The site on this target, the C-terminal domain of an AMP-dependent ligase from Alphaproteobacteria, posed a mixed chemical problem. It offered an exposed strand edge with backbone groups to pair, hydrophobic side chains to cover, and charged residues that are costly to bury without a partner. No binding was measured, and every structure and effect described here came from a model that predicts structures.

Target sequence: MPEYDIEIRDEDGAVLNEREIGRIYVRGASVMTEYFGDPDTTAAVLSESGWLDTGDMGYMGEGALYVIGRAKDMIIINGRNHWPQDIEWAVEQLAGVRSGDVAALSLPGPDHLEIATVLVQCRLRESHERQAFVEQIKKQILSVTGVQCRIELVQPRSLPRTSSGKLSRSKARQQFLAGSLIALAY

Starting 70-residue minibinder: SRLPSLVFYRFLVDPERGELYLAKFSYNPRRREFSAELLFAPEGTPISEEVRRALDEAFEEFKRFVERLR

The predicted pose of the binder on its target:
């Protein structure tokens, strides 16, 4: 593989050791520039570009890079870090839940404090069915991840997506804060 | 299982324009899915054939690397 520099950094900017989780920074190396045919010019640009903050959190293990998630998406529950992908995966194992139906994120609660919240697109119309579904979701999250989250049911196709069709947690947060993401009663 | 994604980053420079690209190639072991995205690319400029071809080749190289680990 082409060489490029990777640093995993802590909150103070110090470089972390192998298997320590931190913010991923990259700096270009010029292997692909050899394929573009002007290595001297391209190498100078890459070597002078400086470090780029990827916005990802992860670690190095045995020469490979493992990404846990985006730094801004991390959820803190009872003082511990939790990744939305793990919570979302747990819910997606339930019957009738598809990839793209679930977004886990921090959202403000009634007292304005951030609460770990799971937004789930729901096609059930009866209140008692929605209540049962919410309890099933809570049990599944607890069983798989060990944590409790606030559950909010939302209308089908109401969660925002990128152009590639993946859920956008940042847009979902924006919609919730703006009041344009409507929770279903149950 | 709760496995993180395996990720490679790739820097590319368009030799005609001197413009920098950063690609992120990912493999999600839970979903057994590969993905590619650009984390950094020049705004408003279409990707040249040369850069697109280099990105495709790098993504296939990444896929082969991951397949050797599986």
């Amino acid at each position: 593989m082409p060489e490029y520099d990777i640093e995993i950094r802590d909150e103070d900017g110090a470089v972390l050791n192998e298997r320590e989780i931190g913010r991923i920074y990259v700096r270009g190396a010029s292997v692909m520039t050899e394929y573009f045919g002007d290595p001297d010019t391209t190498a100078a640009v890459l070597s002078e570009s400086g470090w780029l903050d990827t916005g990802d959190m992860g670690y190095m293990g045995e020469g490979a890079l493992y990404v846990i998630g985006r730094a801004k998406d991390m959820i803190i529950i009872n003082g511990r870090n939790h990744w939305p992908q793990d919570i979302e995966w747990a819910v997606e194992q339930l019957a009738g839940v598809r990839s793209g139906d679930v977004a886990a994120l921090s959202l403000p609660g009634p007292d304005h404090l951030e609460i770990a919240t799971v937004l789930v697109q729901c096609r059930l119309r009866e209140s008692h069915e929605r209540q049962a579904f919410v309890e099933q979701i809570k049990k599944q999250i607890l069983s798989v991840t060990g944590v409790q989250c606030r559950i909010e049911l939302v209308q089908p196709r109401s969660l925002p997506r990128t152009s590639s069709g993946k859920l956008s947690r940042s847009k979902a947060r924006q919609q919730f804060l703006a009041g344009s993401l409507i929770a279903l009663a149950y | 299982s709760r496995l993180p994604s395996l990720v490679f980053y790739r820097f590319l420079v368009d030799p005609e324009r001197g413009e920098l690209y950063l690609a992120k190639f990912s493999y999600n072991p839970r979903r057994r899915e590969f993905s590619a995205e650009l984390l950094f690319a020049p705004e408003g400029t279409p990707i040249s054939e040369e850069v697109r071809r280099a990105l495709d080749e790098a993504f296939e190289e990444f896929k082969r690397f991951v397949e050797r680990l599986r």

The binder's first strand paired with the target's Leu65 and Val67, and binder Tyr9 lay among the target's Tyr4, Ile24, Val26, Thr54 and Leu65, hydrogen-bonding to Asp56. Each step mutated the template, meaning the best binder up to that point, and was judged against it.

The first step changed arginine 2 to proline, in a loop where the arginine had rested against the target's Asp86. Predicted binding was improved, and the variant became the template. The proline lay against the target's Ile68 and Trp83, hydrophobic neighbors that probably suited its compact ring.

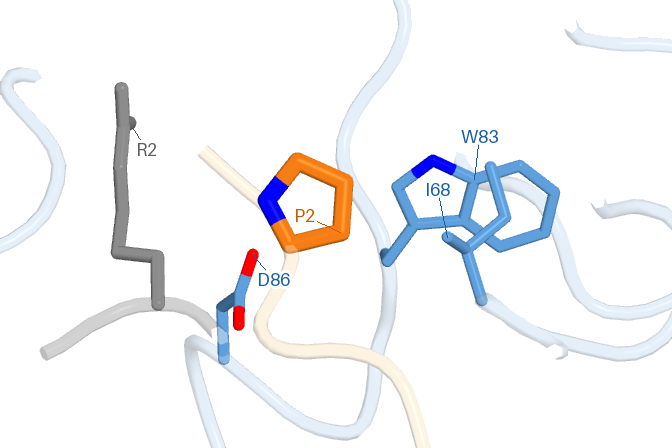
Arginine 2 to proline near the target's Ile68, Trp83 and Asp86, with the old binder overlaid on the new pose (old side chain gray, new orange, target residues blue). These views use one predicted model apiece and draw its polar contacts as dashes; the text goes by what most predictions agree on, which may be fewer bonds.

Next came arginine 10 to histidine, at a first-strand position that had formed a salt bridge with the target's Glu3. Predicted affinity fell, and the mutation was dropped. Histidine only grazed the target's Pro2, and the binder's own Pro2 left Ile68 and Trp83. The shorter, mostly neutral side chain may have held this strand less well.

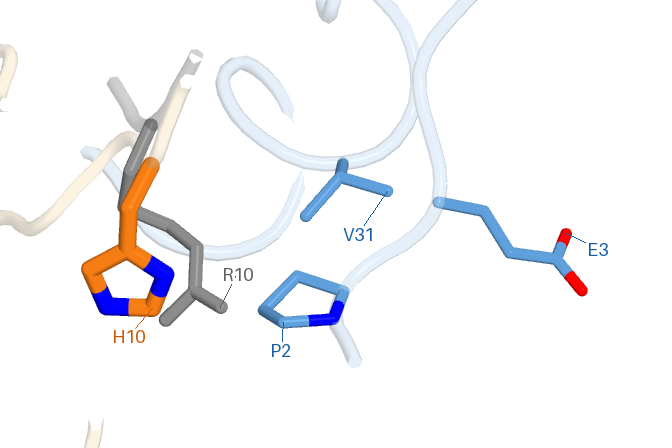
Arginine 10 to histidine beside the target's Pro2, Glu3 and Val31.

Step three combined proline 2 to threonine, aspartate 14 to glutamate and arginine 30 to isoleucine. On the target, the proline had covered Ile68 and Trp83, the aspartate had brushed Phe36, and the arginine had paired with Asp86 while lying on Trp89. The set was expected to reduce affinity and was discarded. Binder Thr2 hydrogen-bonded to Asp86 but left Trp83, Glu14 had no stable partner, and Ile30 kept only Trp89. Either the lost ring contact or the lost salt bridge could have been responsible.

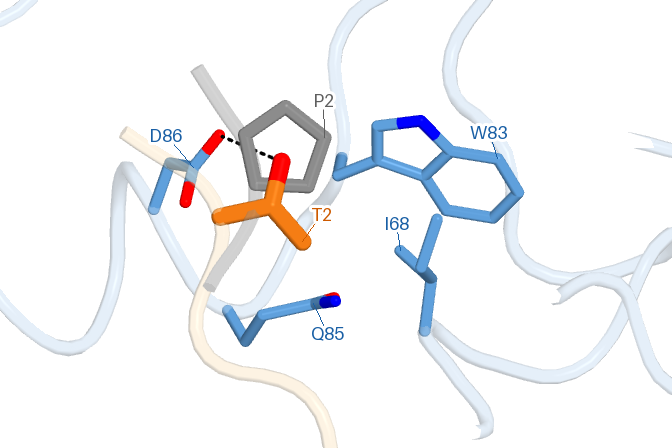
Proline 2 to threonine with the target's Ile68, Trp83, Gln85 and Asp86.

Lysine 24 to isoleucine altered a second-strand residue that had paired with the target's Asp56, though close to the like charge of its Arg70. Predicted binding was reduced, so lysine stayed. Isoleucine found no lasting contact and the pose shifted, suggesting that the salt bridge mattered more than the nearby repulsion.

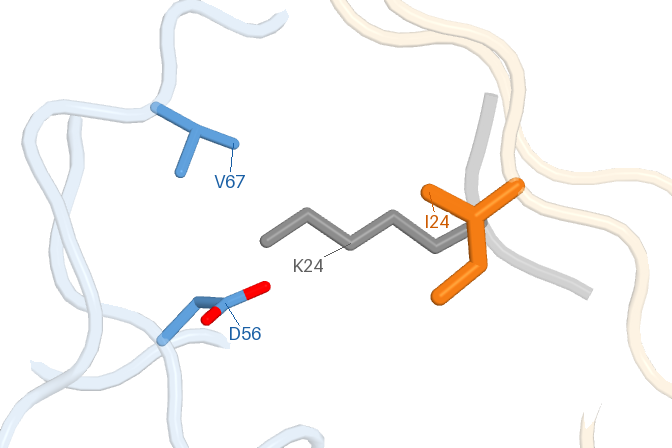
Lysine 24 to isoleucine near the target's Asp56 and Val67.

Step five made three mutations: phenylalanine 8 to leucine, leucine 20 to methionine and leucine 39 to serine. The old residues had touched the target's Tyr4 (lightly), Val45 and Thr54, respectively. Predicted binding was essentially unchanged, and the template stood. Binder Leu8 met the target's Met1 and Tyr4, and Met20 extended to Leu46, while Ser39 lost contact. Gains and losses may have canceled.

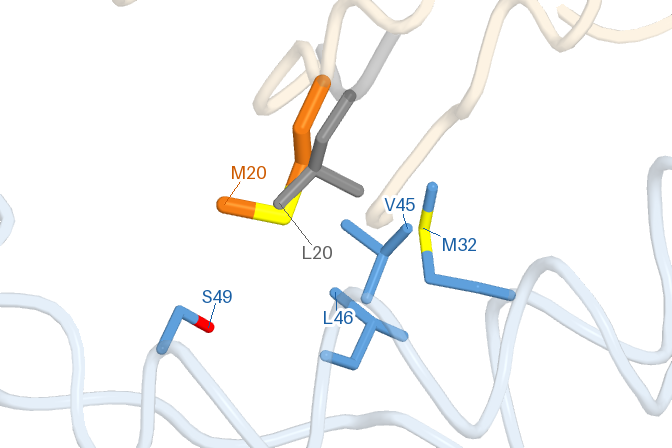
Leucine 20 to methionine among the target's Met32, Val45, Leu46 and Ser49.

Serine 35 to threonine changed a third-strand residue that had hydrogen-bonded to the target's Lys166. Predicted affinity held about level, and serine was retained. Threonine rested against the lysine instead, apparently an even trade for the hydrogen bond.

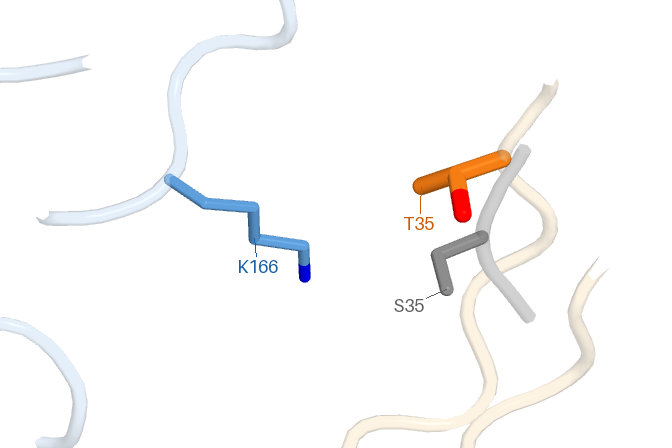
Serine 35 to threonine beside the target's Lys166.

Valine 13 to arginine replaced a first-strand residue lying on the target's Met32 and Phe36. Predicted affinity rose, and the mutation entered the template. Arginine formed a salt bridge with the target's Glu34, and in the shifted pose binder Phe40 picked up Phe36 and Val45. The charge pair and the repacking may both have helped.

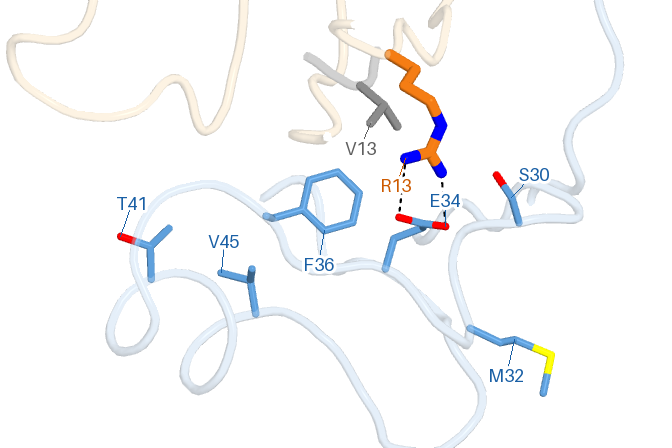
Valine 13 to arginine with the target's Ser30, Met32, Glu34, Phe36, Thr41 and Val45.

Step eight joined arginine 10 to phenylalanine, arginine 13 to isoleucine, arginine 30 to methionine and serine 35 to tyrosine. Binder Arg10 had no stable partner by then, but the others had engaged the target's Glu34, Asp86 with Trp89, and Lys166, respectively. Predicted affinity fell sharply, and the set was rejected. The model could not place the binder confidently. Removing several polar pairings at once was a plausible cause, though no single mutation could be blamed.

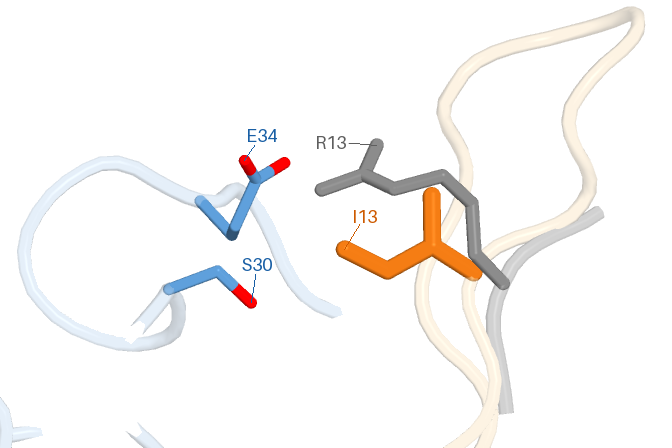
Arginine 13 to isoleucine near the target's Ser30 and Glu34, with the variant overlaid on the earlier pose.

Another set comprised leucine 6 to histidine, tyrosine 9 to isoleucine, arginine 10 to lysine and arginine 30 to valine. Binder Leu6 had lain on the target's Tyr66, Tyr9 had filled its hydrophobic patch while bonding to Asp56, Arg10 had been free, and Arg30 had held Asp86 and Trp89. Predicted binding was greatly reduced, and none was kept. No reliable pose emerged. Isoleucine lacks tyrosine's ring and hydroxyl, making position 9 one suspect among several.

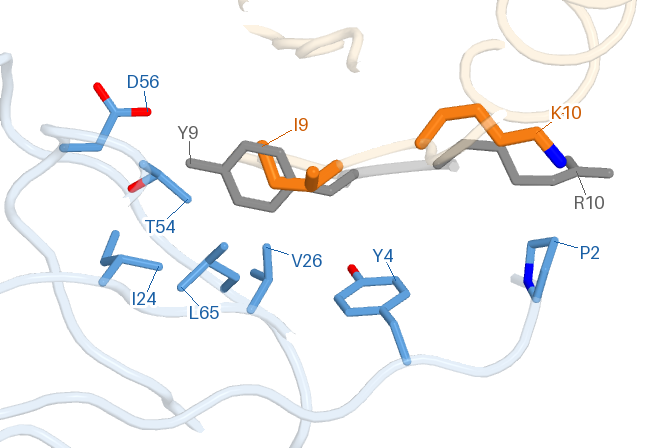
Tyrosine 9 to isoleucine and arginine 10 to lysine, overlaid on the earlier pose near the target's Pro2, Tyr4, Ile24, Val26, Thr54, Asp56 and Leu65.

Serine 35 to aspartate revisited the hydrogen-bond partner of the target's Lys166. The mutation was expected to reduce affinity and was set aside. A salt bridge to Lys166 did form, but binder Leu20 lost the target's Val31, and Phe40 lost Val45 and Leu52. The new charge pair perhaps failed to repay that hydrophobic packing.

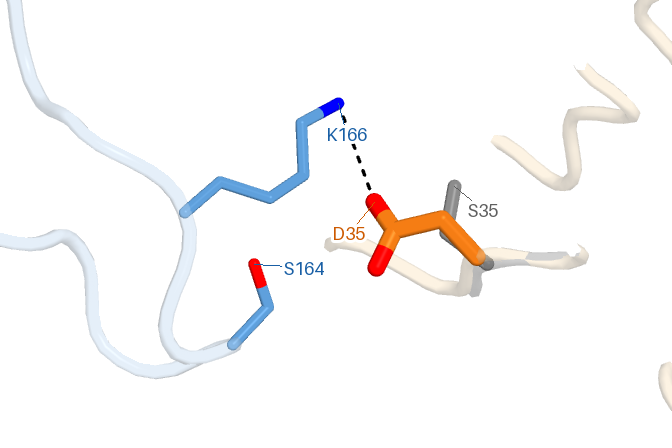
Serine 35 to aspartate with the target's Ser164 and Lys166.

Step eleven combined phenylalanine 8 to tryptophan, proline 15 to arginine and serine 35 to aspartate. The phenylalanine had touched the target's Met1, the proline had no regular partner, and the serine had bonded to Lys166. This combination was expected to enhance affinity and became the template. Binder Asp35 again paired with Lys166, Trp8 merely skimmed the target's Tyr4, and Arg15 stayed free. Elsewhere, binder Arg13 gained a hydrogen bond to the target's Ser30, and Glu19 one to the backbone of Gly37. Since aspartate alone had fared worse, its companions presumably mattered, though their own contacts did not show how.

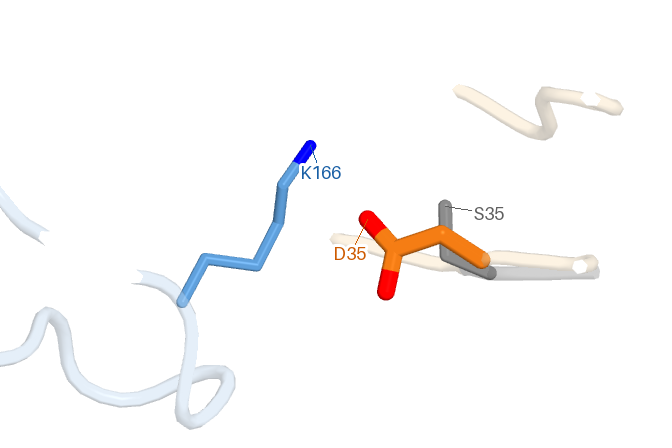
Serine 35 to aspartate beside the target's Lys166.

Leucine 6 to glutamine, tyrosine 9 to methionine and phenylalanine 11 to tryptophan all lay in the first strand. On the target, the leucine had covered Tyr66, the tyrosine its patch beside Asp56, and the phenylalanine Tyr4, Val26, Arg27, Gly28, Val31 and Phe36. Predicted affinity fell steeply, leaving the template in place. The binder's position became uncertain, as in the earlier set that replaced Leu6 and Tyr9. This face of the strand seemed to need a close hydrophobic fit.

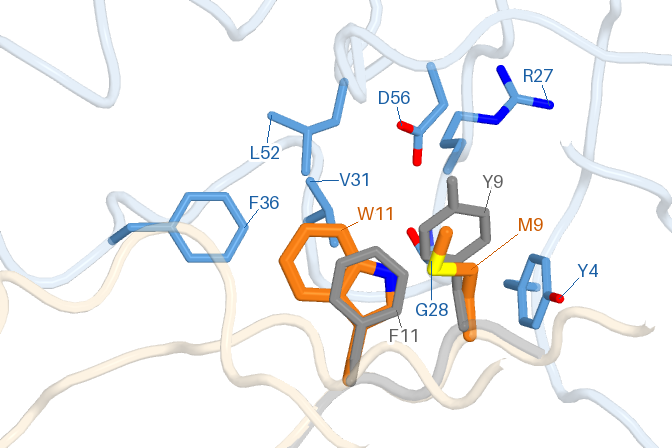
Phenylalanine 11 to tryptophan and tyrosine 9 to methionine, overlaid on the earlier pose near the target's Tyr4, Arg27, Gly28, Val31, Phe36, Leu52 and Asp56.

Step thirteen brought arginine 13 to asparagine, arginine 30 to glutamate, glutamate 33 to threonine and aspartate 35 to asparagine. In that order, the old residues had engaged the target's Ser30 and Glu34, Asp86 and Trp89, Ser99 (faintly), and Lys166. Predicted binding was much reduced, and the variant was abandoned. The pose moved, and the new residues made glancing contacts at most. Lost salt bridges probably contributed, and binder Glu30 may have been repelled by Asp86.

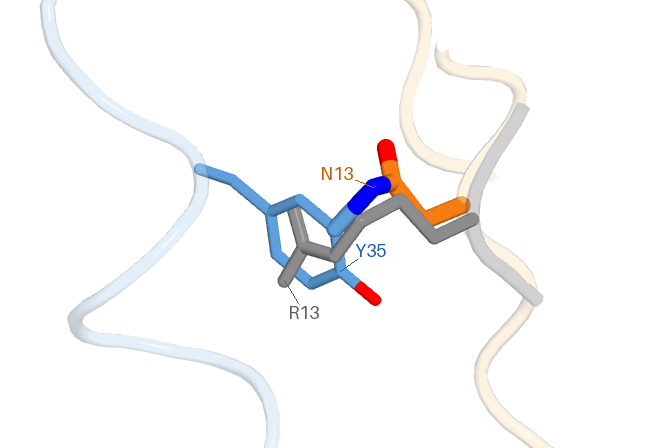
Arginine 13 to asparagine near the target's Tyr35, with the old binder overlaid on the new pose.

Leucine 20 to valine shortened a second-strand residue touching the target's Val31 and Phe36. Predicted affinity barely moved, so the template was kept. Valine held only Phe36, suggesting that the longer reach was dispensable.

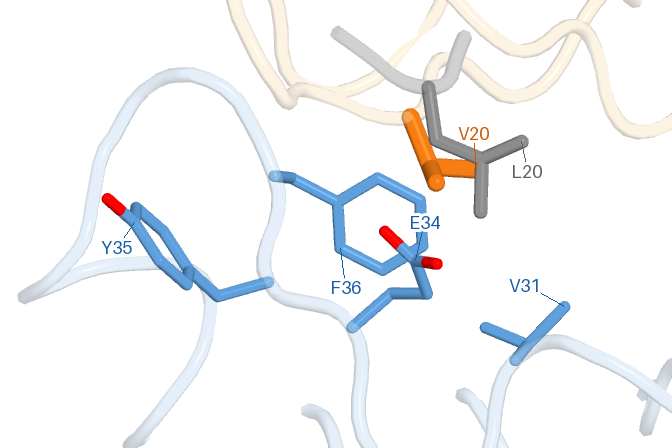
Leucine 20 to valine with the target's Val31, Glu34, Tyr35 and Phe36.

Glutamate 19 to leucine changed the neighboring residue, which had hydrogen-bonded to the backbone of the target's Gly37. Predicted binding was about the same, and the mutation was not adopted. Leucine still lay against Gly37, so the hydrogen bond seemed to have added little.

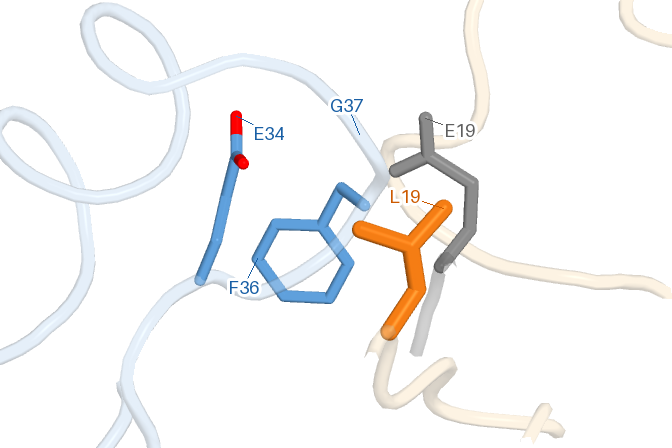
Glutamate 19 to leucine near the target's Glu34, Phe36 and Gly37.

Step sixteen combined valine 7 to alanine, glutamate 19 to leucine, leucine 20 to valine and leucine 69 to arginine. Binder Val7 had touched the target's Leu65 and Val67, Glu19 its Gly37, and Leu20 its Val31 and Phe36, while Leu69, in the helix, had no stable contact. Predicted affinity rose, and all were carried forward. Binder Ala7 kept the backbone bond to Leu65 and the contact with Val67, Leu19 stayed on Gly37, and Val20 only brushed its neighbors. Arg69 hydrogen-bonded to the target's Tyr66, while Tyr9 regained Ile24 and Arg10 engaged Tyr4. The mutations at 19 and 20 had each been neutral alone, so the gain likely involved position 7, position 69 or the combination.

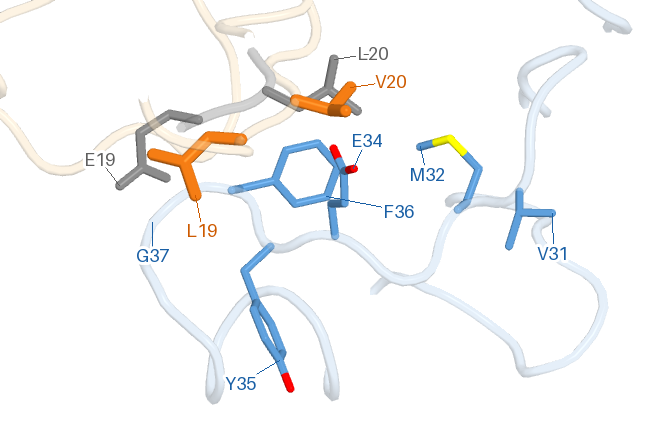
Leucine 20 to valine and glutamate 19 to leucine with the target's Val31, Met32, Glu34, Tyr35, Phe36 and Gly37.

That variant was the best overall, with a confidently modeled interface and predicted binding greatly improved over the start.

Its sequence: SPLPSLAWYRFLRDRERGLVYLAKFSYNPRRREFDAELLFAPEGTPISEEVRRALDEAFEEFKRFVERRR

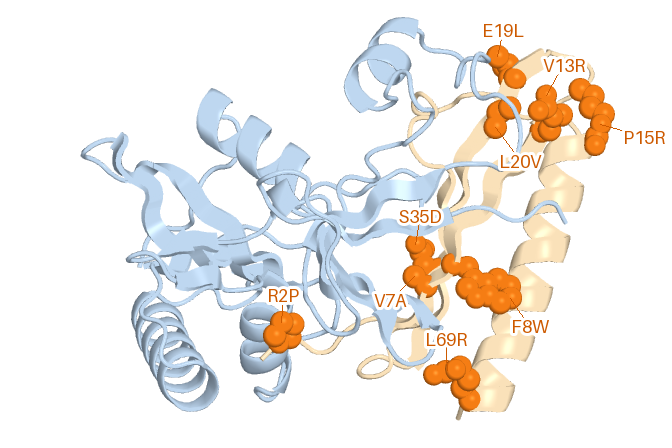
The whole final complex, with the target pale blue, the binder pale orange and side chains that differ from the start as orange spheres.

The predictions favored a binder whose backbone at positions 5 and 7 paired with the target's Val67 and Leu65. Around that pairing they favored hydrophobic cover: binder Pro2 on the target's Ile68 and Trp83, Leu6 on Tyr66, Tyr9 among Ile24, Val26 and Leu65 with a bond to Asp56, Phe11 across Val26 to Gly28, and Phe40 on the patch around Phe36 and Val45. They also favored basic residues toward the target's acids, with binder Lys24 at Asp56, Arg30 at Asp86 and Arg13 by Ser30 and Glu34. Positions 19 and 20 tolerated some variation, while aspartate at 35 appeared in an improved design only alongside other mutations. The changes to avoid, by the same predictions, were isoleucine at 24, histidine at 10, replacing Leu6 and Tyr9 together, and stripping several charge pairs at once, although the last two were seen only within larger sets.